Q: What is the target, and where is the site?

A: It is ParE, a plasmid stabilization system protein from Hyphomicrobiales. The site spans a helical surface and an adjoining strand. Binding has not been measured, and every structure and outcome here is a computed prediction.

Q: The target sequence is: MRVVFTAAALDDLDRILDHIAENFPTVAEPFRTRLTAVLARIGEWPQSAQHVADDPGVRLAPLIRYPYNVFYRVTADAVEILHIHHVARE

The starting binder, a nanobody, is: EVQLQESGGGLVQAGGSLRLSCAASGRAFSTYAMGWFRQAPGKEREFVAEIWRSGKTTYYADSVKGRFTISRDNAKNTVYLQMNSLKPEDTAVYYCAAMEIATGEYVYWGQGTQVTVSS

Modelled complex:
């Protein structure tokens, strides 16, 4: 399924990648590899990730090994990436 | 949906420098990560460098680290490869490419520009 980014999600991505490249350069390349793998999985199996409990139209895919979540929804013709956020502590 | 055209290739002596440019036409250049690849005769195409949307996040093949610098100017829809301390083994056709961020795959390619490094 085609994957598209909102403007907000692109801004999130830019901030995260730049932060990692500036502050954690040794993880920049493996982080990029993990991110693209998760995005590809979302496009391939858009219905496999959990719903957000308080917003059933939104799904959450964790990056595993990195403390970030990808928030997305499935529309009729695309997967729409809404936000990429640092994991909130509970 | 983006068209790419490389320029700046040519013949240079070992130890010299060369700057490649890649002009993008079409919409949404700033939405792509961009890269340079190269292919020598009889060899497989190899990754050289990659730069993400903001221009701050870059990656390099080990063989070029410290000698090559990738940069981009989103206002001019252009990506560059500054090549310093060139070696005969850098001789290749150099390709500019654009990555679909959602897949991590390079899907748009230029026609290539020849770089020849003489000893």
């Amino acid at each position: 399924m085609r994957v598209v980014f909102t403007a907000a999600a692109l801004d999130d991505l830019d901030r995260i990648l730049d932060h990692i490249a500036e502050n954690f350069p040794t993880v920049a390349e493996p982080f990029r590899t993990r991110l693209t793998a998760v995005l590809a999985r979302i496009g391939e199996w858009p219905q496999s990730a959990q719903h957000v409990a308080d917003d059933p139209g939104v799904r959450l895919a964790p990056l595993i090994r990195y403390p970030y979540n990808v928030f997305y929804r499935v529309t009729a013709d695309a997967v729409e990436i809404l936000h990429i956020h640092h994991v909130a502590r509970e | 949906e983006v068209q790419l055209q490389e320029s700046g290739g040519g013949l240079v002596q070992a130890g010299g420098s060369l700057r490649l440019s890649c002009a993008a036409s079409g919409r949404a250049f700033s939405t792509y990560a961009m890269g340079w690849f190269r292919q020598a005769p009889g060899k497989e195409r190899e990754f050289v460098a990659e730069i993400w949307r903001s221009g701050k996040t870059t990656y390099y093949a080990d063989s070029v680290k410290g000698r090559f610098t990738i940069s981009r100017d989103n206002a001019k829809n252009t990506v560059y490869l500054q090549m310093n301390s060139l070696k005969p083994e850098d001789t290749a056709v150099y390709y500019c490419a654009a990555m679909e961020i959602a897949t991590g795959e390079y899907v748009y390619w230029g026609q290539g520009t020849q770089v020849t490094v003489s000893s």

Numbering each chain sequentially, how do they meet?

A: The nanobody's CDR2 loop lies against the helices, with salt bridges to target D14 and R32, while CDR3 touches target V3 and F5. Each variant is compared with the parent sequence, the best nanobody so far.

Q: In CDR3, A102 rests against target V3. What does A102S do?

A: It ranks higher and becomes the parent sequence. Serine keeps the V3 contact, and its backbone hydrogen-bonds to that of target A40. The benefit may come from how the loop sits, since the new bond does not use the hydroxyl.

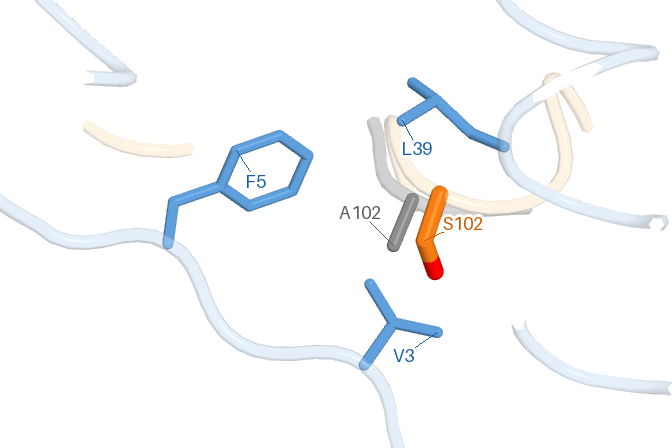
A102S beside target V3, F5 and L39, with the old side chain gray, the new one orange and target residues blue. Only one of the repeated predictions is pictured each time, with dashes for its possible hydrogen bonds; some don't hold up in repeat predictions, and the text doesn't count them.

Q: Nearby G104 only grazes target R32 and T36. How does G104W fare?

A: The calculation strongly disfavors it. Tryptophan reaches target F5, L13, L35 and L39 and hydrogen-bonds to T36, but the pose shifts and binder W52, S54 and I101 lose contacts. This loop may be unable to seat the large ring without disturbing the rest.

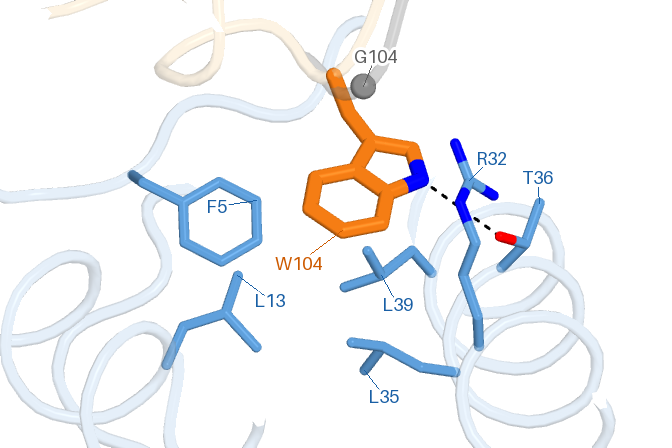
G104W among target F5, L13, L35 and L39, with the old binder laid onto the new pose.

Q: What about S102Q+T103I? S102 contacts target V3 and A40, while T103 skims T36 and A40.

A: This variant ranks far lower. No reliable binding arrangement emerges, so contacts cannot show which substitution is responsible.

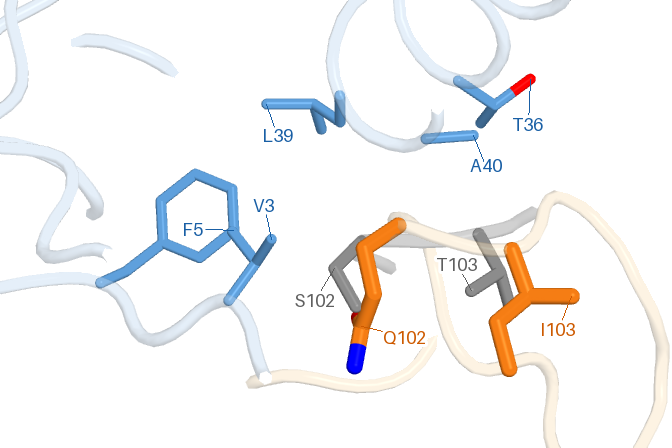
S102Q+T103I near target V3, F5, T36 and A40.

Q: And T103I alone, at that light contact with target T36 and A40?

A: It too is strongly disfavored, with no dependable pose. Exchanging threonine's hydroxyl for hydrocarbon is enough to upset this parent sequence, though its sparse contacts do not explain why.

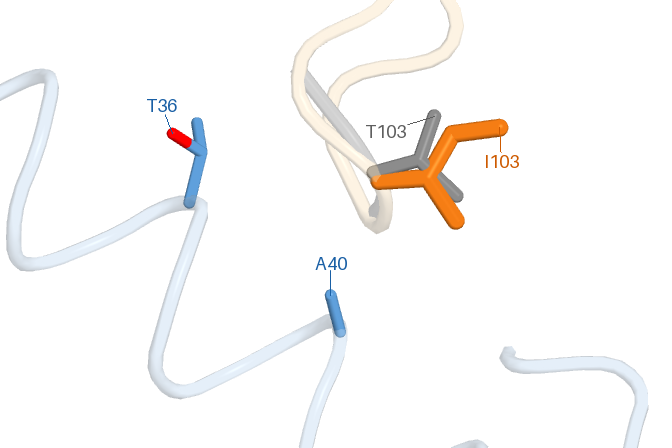
T103I laid onto the earlier pose, beside target T36 and A40.

Q: Binder I101 lies against target L13, while T103 and G104 hardly reach ParE. What happens with I101V+T103I+G104W?

A: The combination is favored, and all three substitutions carry forward. In a shifted pose, W104 nestles among target F5, L13, R32, L35 and L39 and hydrogen-bonds to T36. V101 meets target L10, I103 brushes target V3 and V4, and the S102 backbone now pairs with target F5. Binder W52 and Y60 gain hydrogen bonds to target D14 and E29, respectively.

T103I and G104W each rank far lower alone, so context matters. Perhaps the smaller valine lets the loop settle around the tryptophan, but no variant isolates its role.

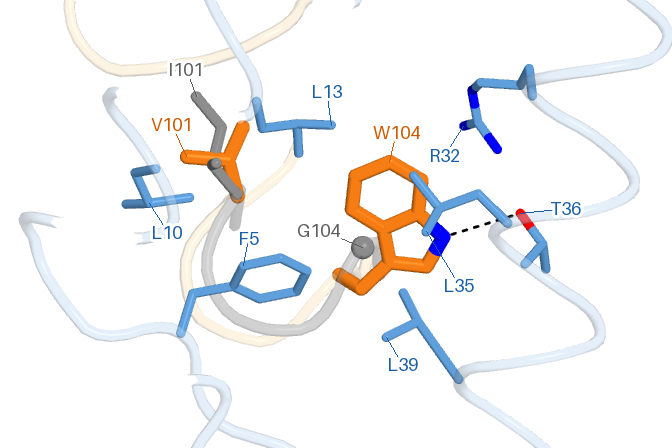
G104W and I101V near target F5, L10, L13 and L39, with the old binder laid onto the new pose.

Q: K56 in CDR2 leans on target D18, and M99 in CDR3 just reaches target R32. How does K56N+M99E compare?

A: It ranks much lower. N56 hydrogen-bonds to D18 and E99 forms a salt bridge with R32, yet binder T57 loses a hydrogen bond to D18 and its contact with target A21. The new polar pairs may not repay that loss and the cost of shedding water.

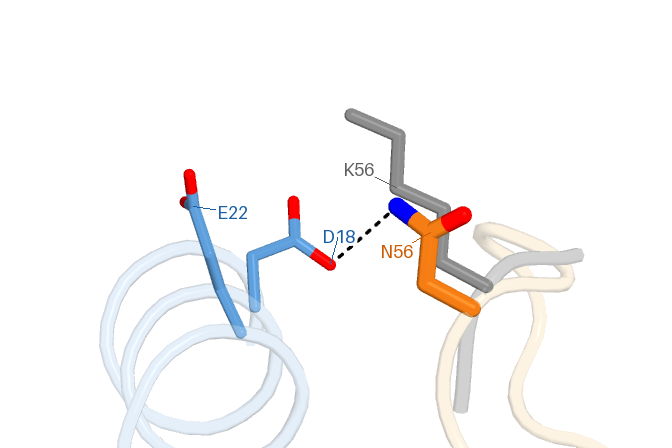
K56N beside target D18 and E22.

Q: What of E50S+T57I+I103L? E50 forms a salt bridge with target R32, T57 hydrogen-bonds to target L17 and D18 and touches A21, and I103 grazes the strand.

A: The calculation heavily disfavors it. S50 offers R32 only a neutral hydrogen bond, I57 touches target A21 and A28 without threonine's bonds, and L103 stays peripheral. Binder S54 and K56 also let go of D18. The thinner polar network in CDR2 is a plausible cause.

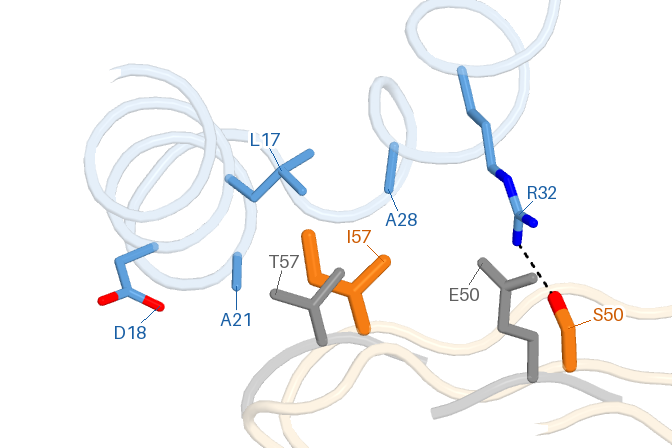
T57I and E50S near target L17, D18, A21, A28 and R32.

Q: Does T57R alone suit threonine's place against target L17, D18 and A21?

A: It ranks far below the parent sequence, and its placement is uncertain. Arginine could in principle pair with D18, but is probably too long for a spot where a short side chain approaches the target backbone.

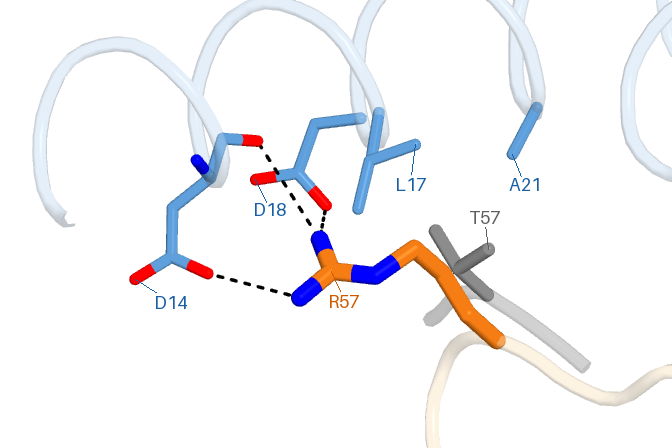
T57R near target D14, L17, D18 and A21.

Q: K56 touches target D18, and S102 pairs with the backbone of target F5. What does K56F+S102Q do?

A: It ranks higher, giving a new parent sequence. F56 lies across target D18, A21 and E22, while Q102 keeps the backbone bond. Binder D62 also no longer sits near the like-charged target E29. The ring's broader coverage of the helix may help, although the two substitutions are not separated here.

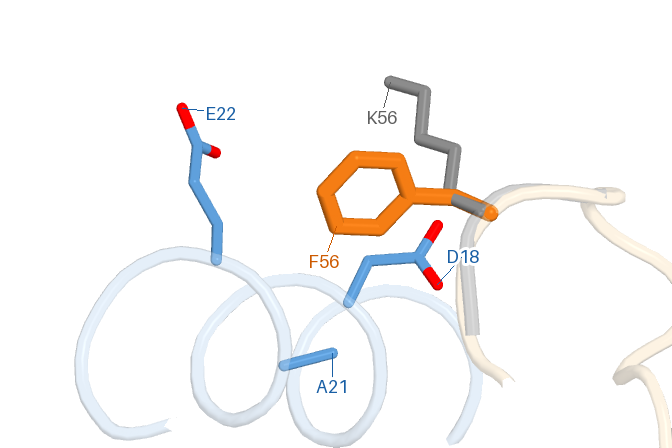
K56F against target D18, A21 and E22.

Q: In CDR2, Y59 rests on target A28, E29 and R32, and in CDR3, V101 touches target L10. How about Y59K+V101G?

A: That pair is strongly disfavored and yields no trustworthy pose. Losing both the ring and the valine side chain probably removes useful packing, and glycine may loosen the loop.

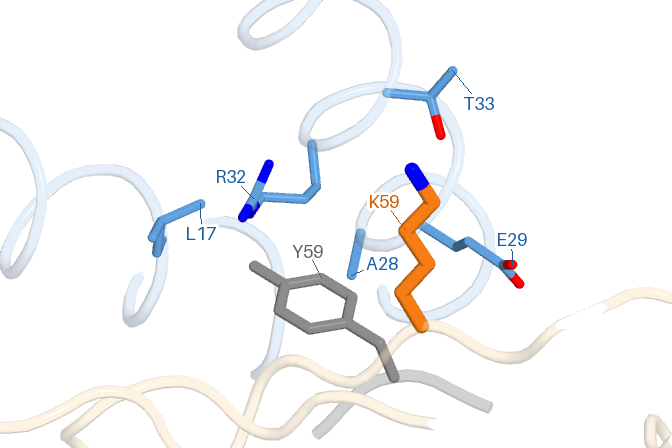
Y59K near target A28, E29 and R32.

Q: And S54A+F56S+W104D? S54 hydrogen-bonds to target D18, F56 covers the helix, and W104 sits among target F5, L13, L35 and L39.

A: It falls far down the ranking, without a clear docking position. Aspartate is probably a poor match for that hydrophobic patch, but the lost hydroxyl and phenyl ring could also matter.

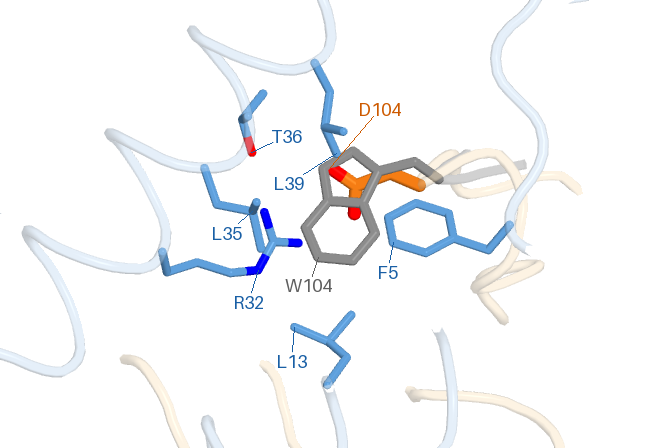
W104D laid onto the earlier pose, among target F5, L13, L35 and L39.

Q: R53 touches target L10 and forms a salt bridge with D14, T57 bonds to target L17 and D18, and I103 skims the strand. What follows from R53K+T57N+I103D?

A: A much lower rank, with the nanobody's position unresolved. Lysine keeps the charge and asparagine the polarity, but they may miss the original bonding geometry. The added charge at binder position 103 is another possible cause.

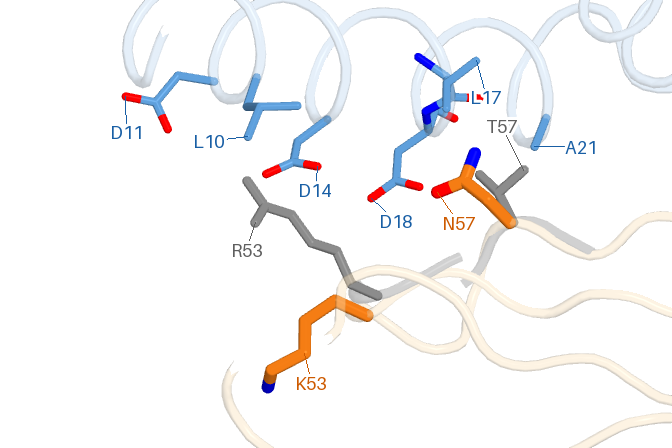
T57N and R53K laid onto the earlier pose, near target L10, D14, L17 and D18.

Q: What does E50A do on its own, where glutamate pairs with target R32?

A: It is disfavored, though less severely. Alanine makes no lasting target contact, and binder W104 loses touch with R32. This suggests that the salt bridge also holds the arginine against the tryptophan.

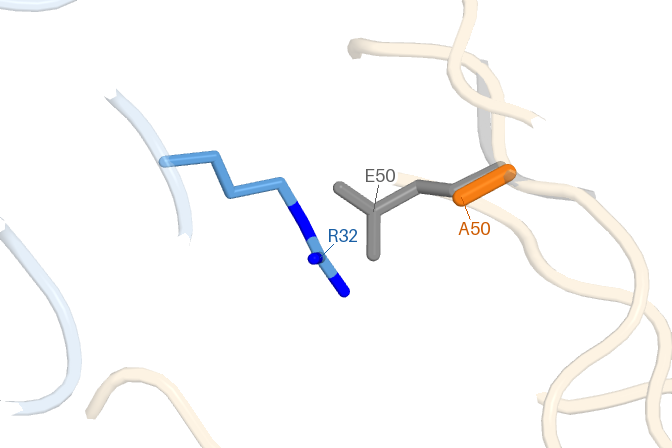
E50A beside target R32.

Q: With F56 on target D18, A21 and E22, and W104 in the hydrophobic patch, how does F56W+W104Q fare?

A: It ranks far lower, and no reliable complex is predicted. Glutamine can hydrogen-bond but probably cannot replace tryptophan's broad nonpolar face. The larger ring at binder position 56 may contribute too.

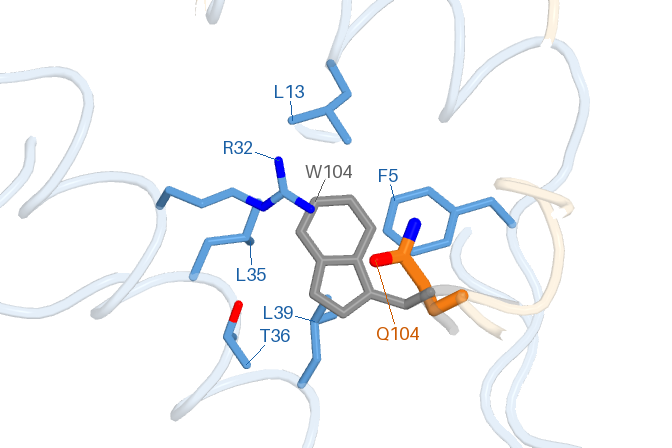
W104Q among target F5, L13, L35, T36 and L39.

Q: What about R53N+F56R+Y59H? The old residues contact target L10 and D14, the surface around A21, and A28, E29 and R32, respectively.

A: The calculation strongly disfavors it and leaves the pose in doubt. Giving up a salt bridge while making two aromatic positions more polar may remove too much support from CDR2.

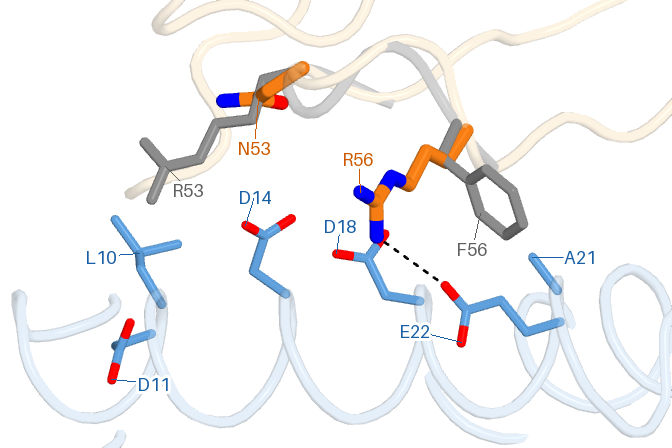
F56R and R53N near target L10, D14, D18, A21 and E22.

Q: Y59 lies on target A28, E29 and R32, and Q102 bonds to the backbone of target F5. Where does Y59F+Q102L rank?

A: Lower than the parent sequence. F59 keeps the same neighbors, and L102 retains the backbone bond while adding contact with target F5 and L10. Those contacts do not explain the drop, though binder D62 returns close to target E29, which may bring repulsion.

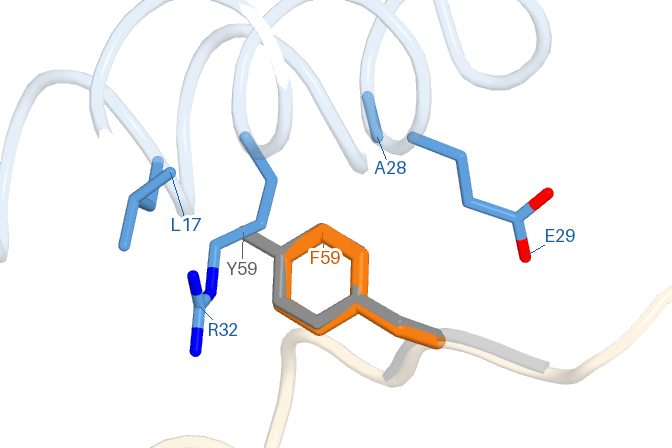
Y59F beside target A28, E29 and R32.

Q: And R53N+Y59R, replacing the partner of target D14 and the ring over target A28, E29 and R32?

A: It is heavily disfavored, with no convincing placement. Asparagine cannot keep the salt bridge, and R59 might be repelled by target R32 despite the nearby E29.

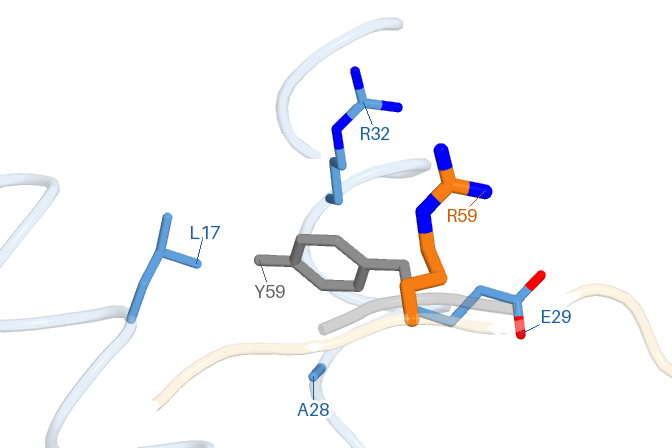
Y59R near target A28, E29 and R32.

Q: S54 hydrogen-bonds to target D18. What is the effect of S54P?

A: The variant ranks much lower. Proline touches target D14 but offers D18 no hydrogen bond, and binder F56 loses contact with target D18, A21 and E22. Proline's constrained backbone probably reshapes the CDR2 turn.

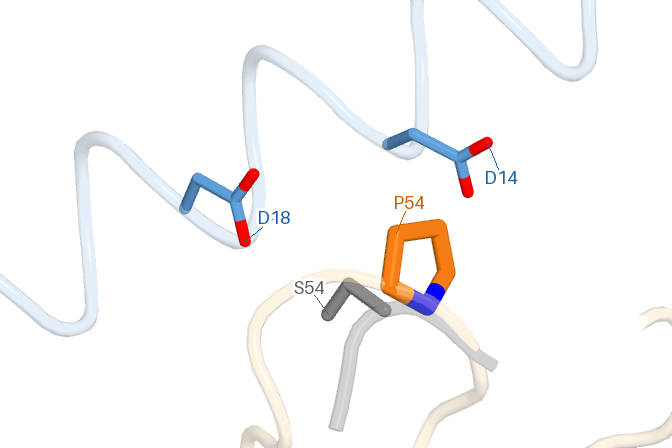
S54P beside target D14 and D18.

Q: How does Y59Q do in tyrosine's place on target A28, E29 and R32?

A: It is strongly disfavored. Glutamine keeps E29 and hydrogen-bonds to target T33, but leaves A28 and R32. Binder Q102 gains contact with target L10, while binder F56 and T57 lose part of their hold. The tyrosine ring seems to brace the neighboring loop.

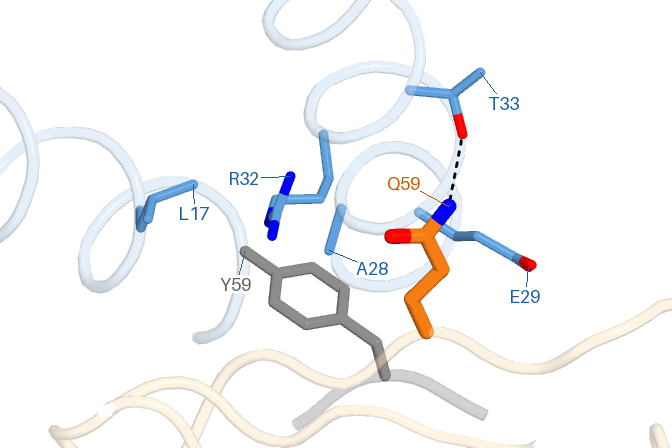
Y59Q near target A28, E29, R32 and T33.

Q: Which design ranks highest overall?

A: The one carrying K56F+I101V+A102Q+T103I+G104W, which ranks far above the start and has a confidently predicted interface. Its sequence is: EVQLQESGGGLVQAGGSLRLSCAASGRAFSTYAMGWFRQAPGKEREFVAEIWRSGFTTYYADSVKGRFTISRDNAKNTVYLQMNSLKPEDTAVYYCAAMEVQIWEYVYWGQGTQVTVSS

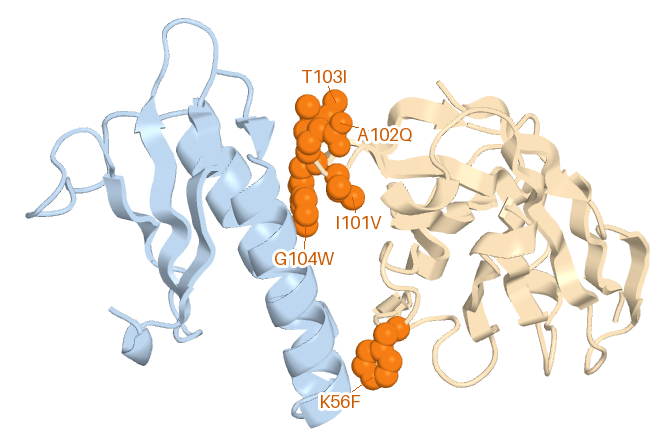
The final complex, with ParE pale blue, the nanobody pale orange and side chains that differ from the start as orange spheres.

Q: What does this target want from a binder?

A: In CDR3, the predictions favor W104 on the hydrophobic patch of target F5, L13, L35 and L39, when accompanied by V101 and I103. Binder position 102 pairs with the target strand through its backbone.

In CDR2, they favor acidic E50 facing target R32, basic R53 facing target D14, and small hydroxyl residues, S54 and T57, beside target D18. The binder's aromatic W52, F56 and Y59 cover the helices.

They disfavor removing the charge at binder position 50, proline at 54, arginine at 57 and replacing the tyrosine at 59. Variants with aspartate or glutamine at 104 also rank far lower, though always alongside other substitutions. New contacts tend not to pay when they cost the hydrogen bonds around target D18.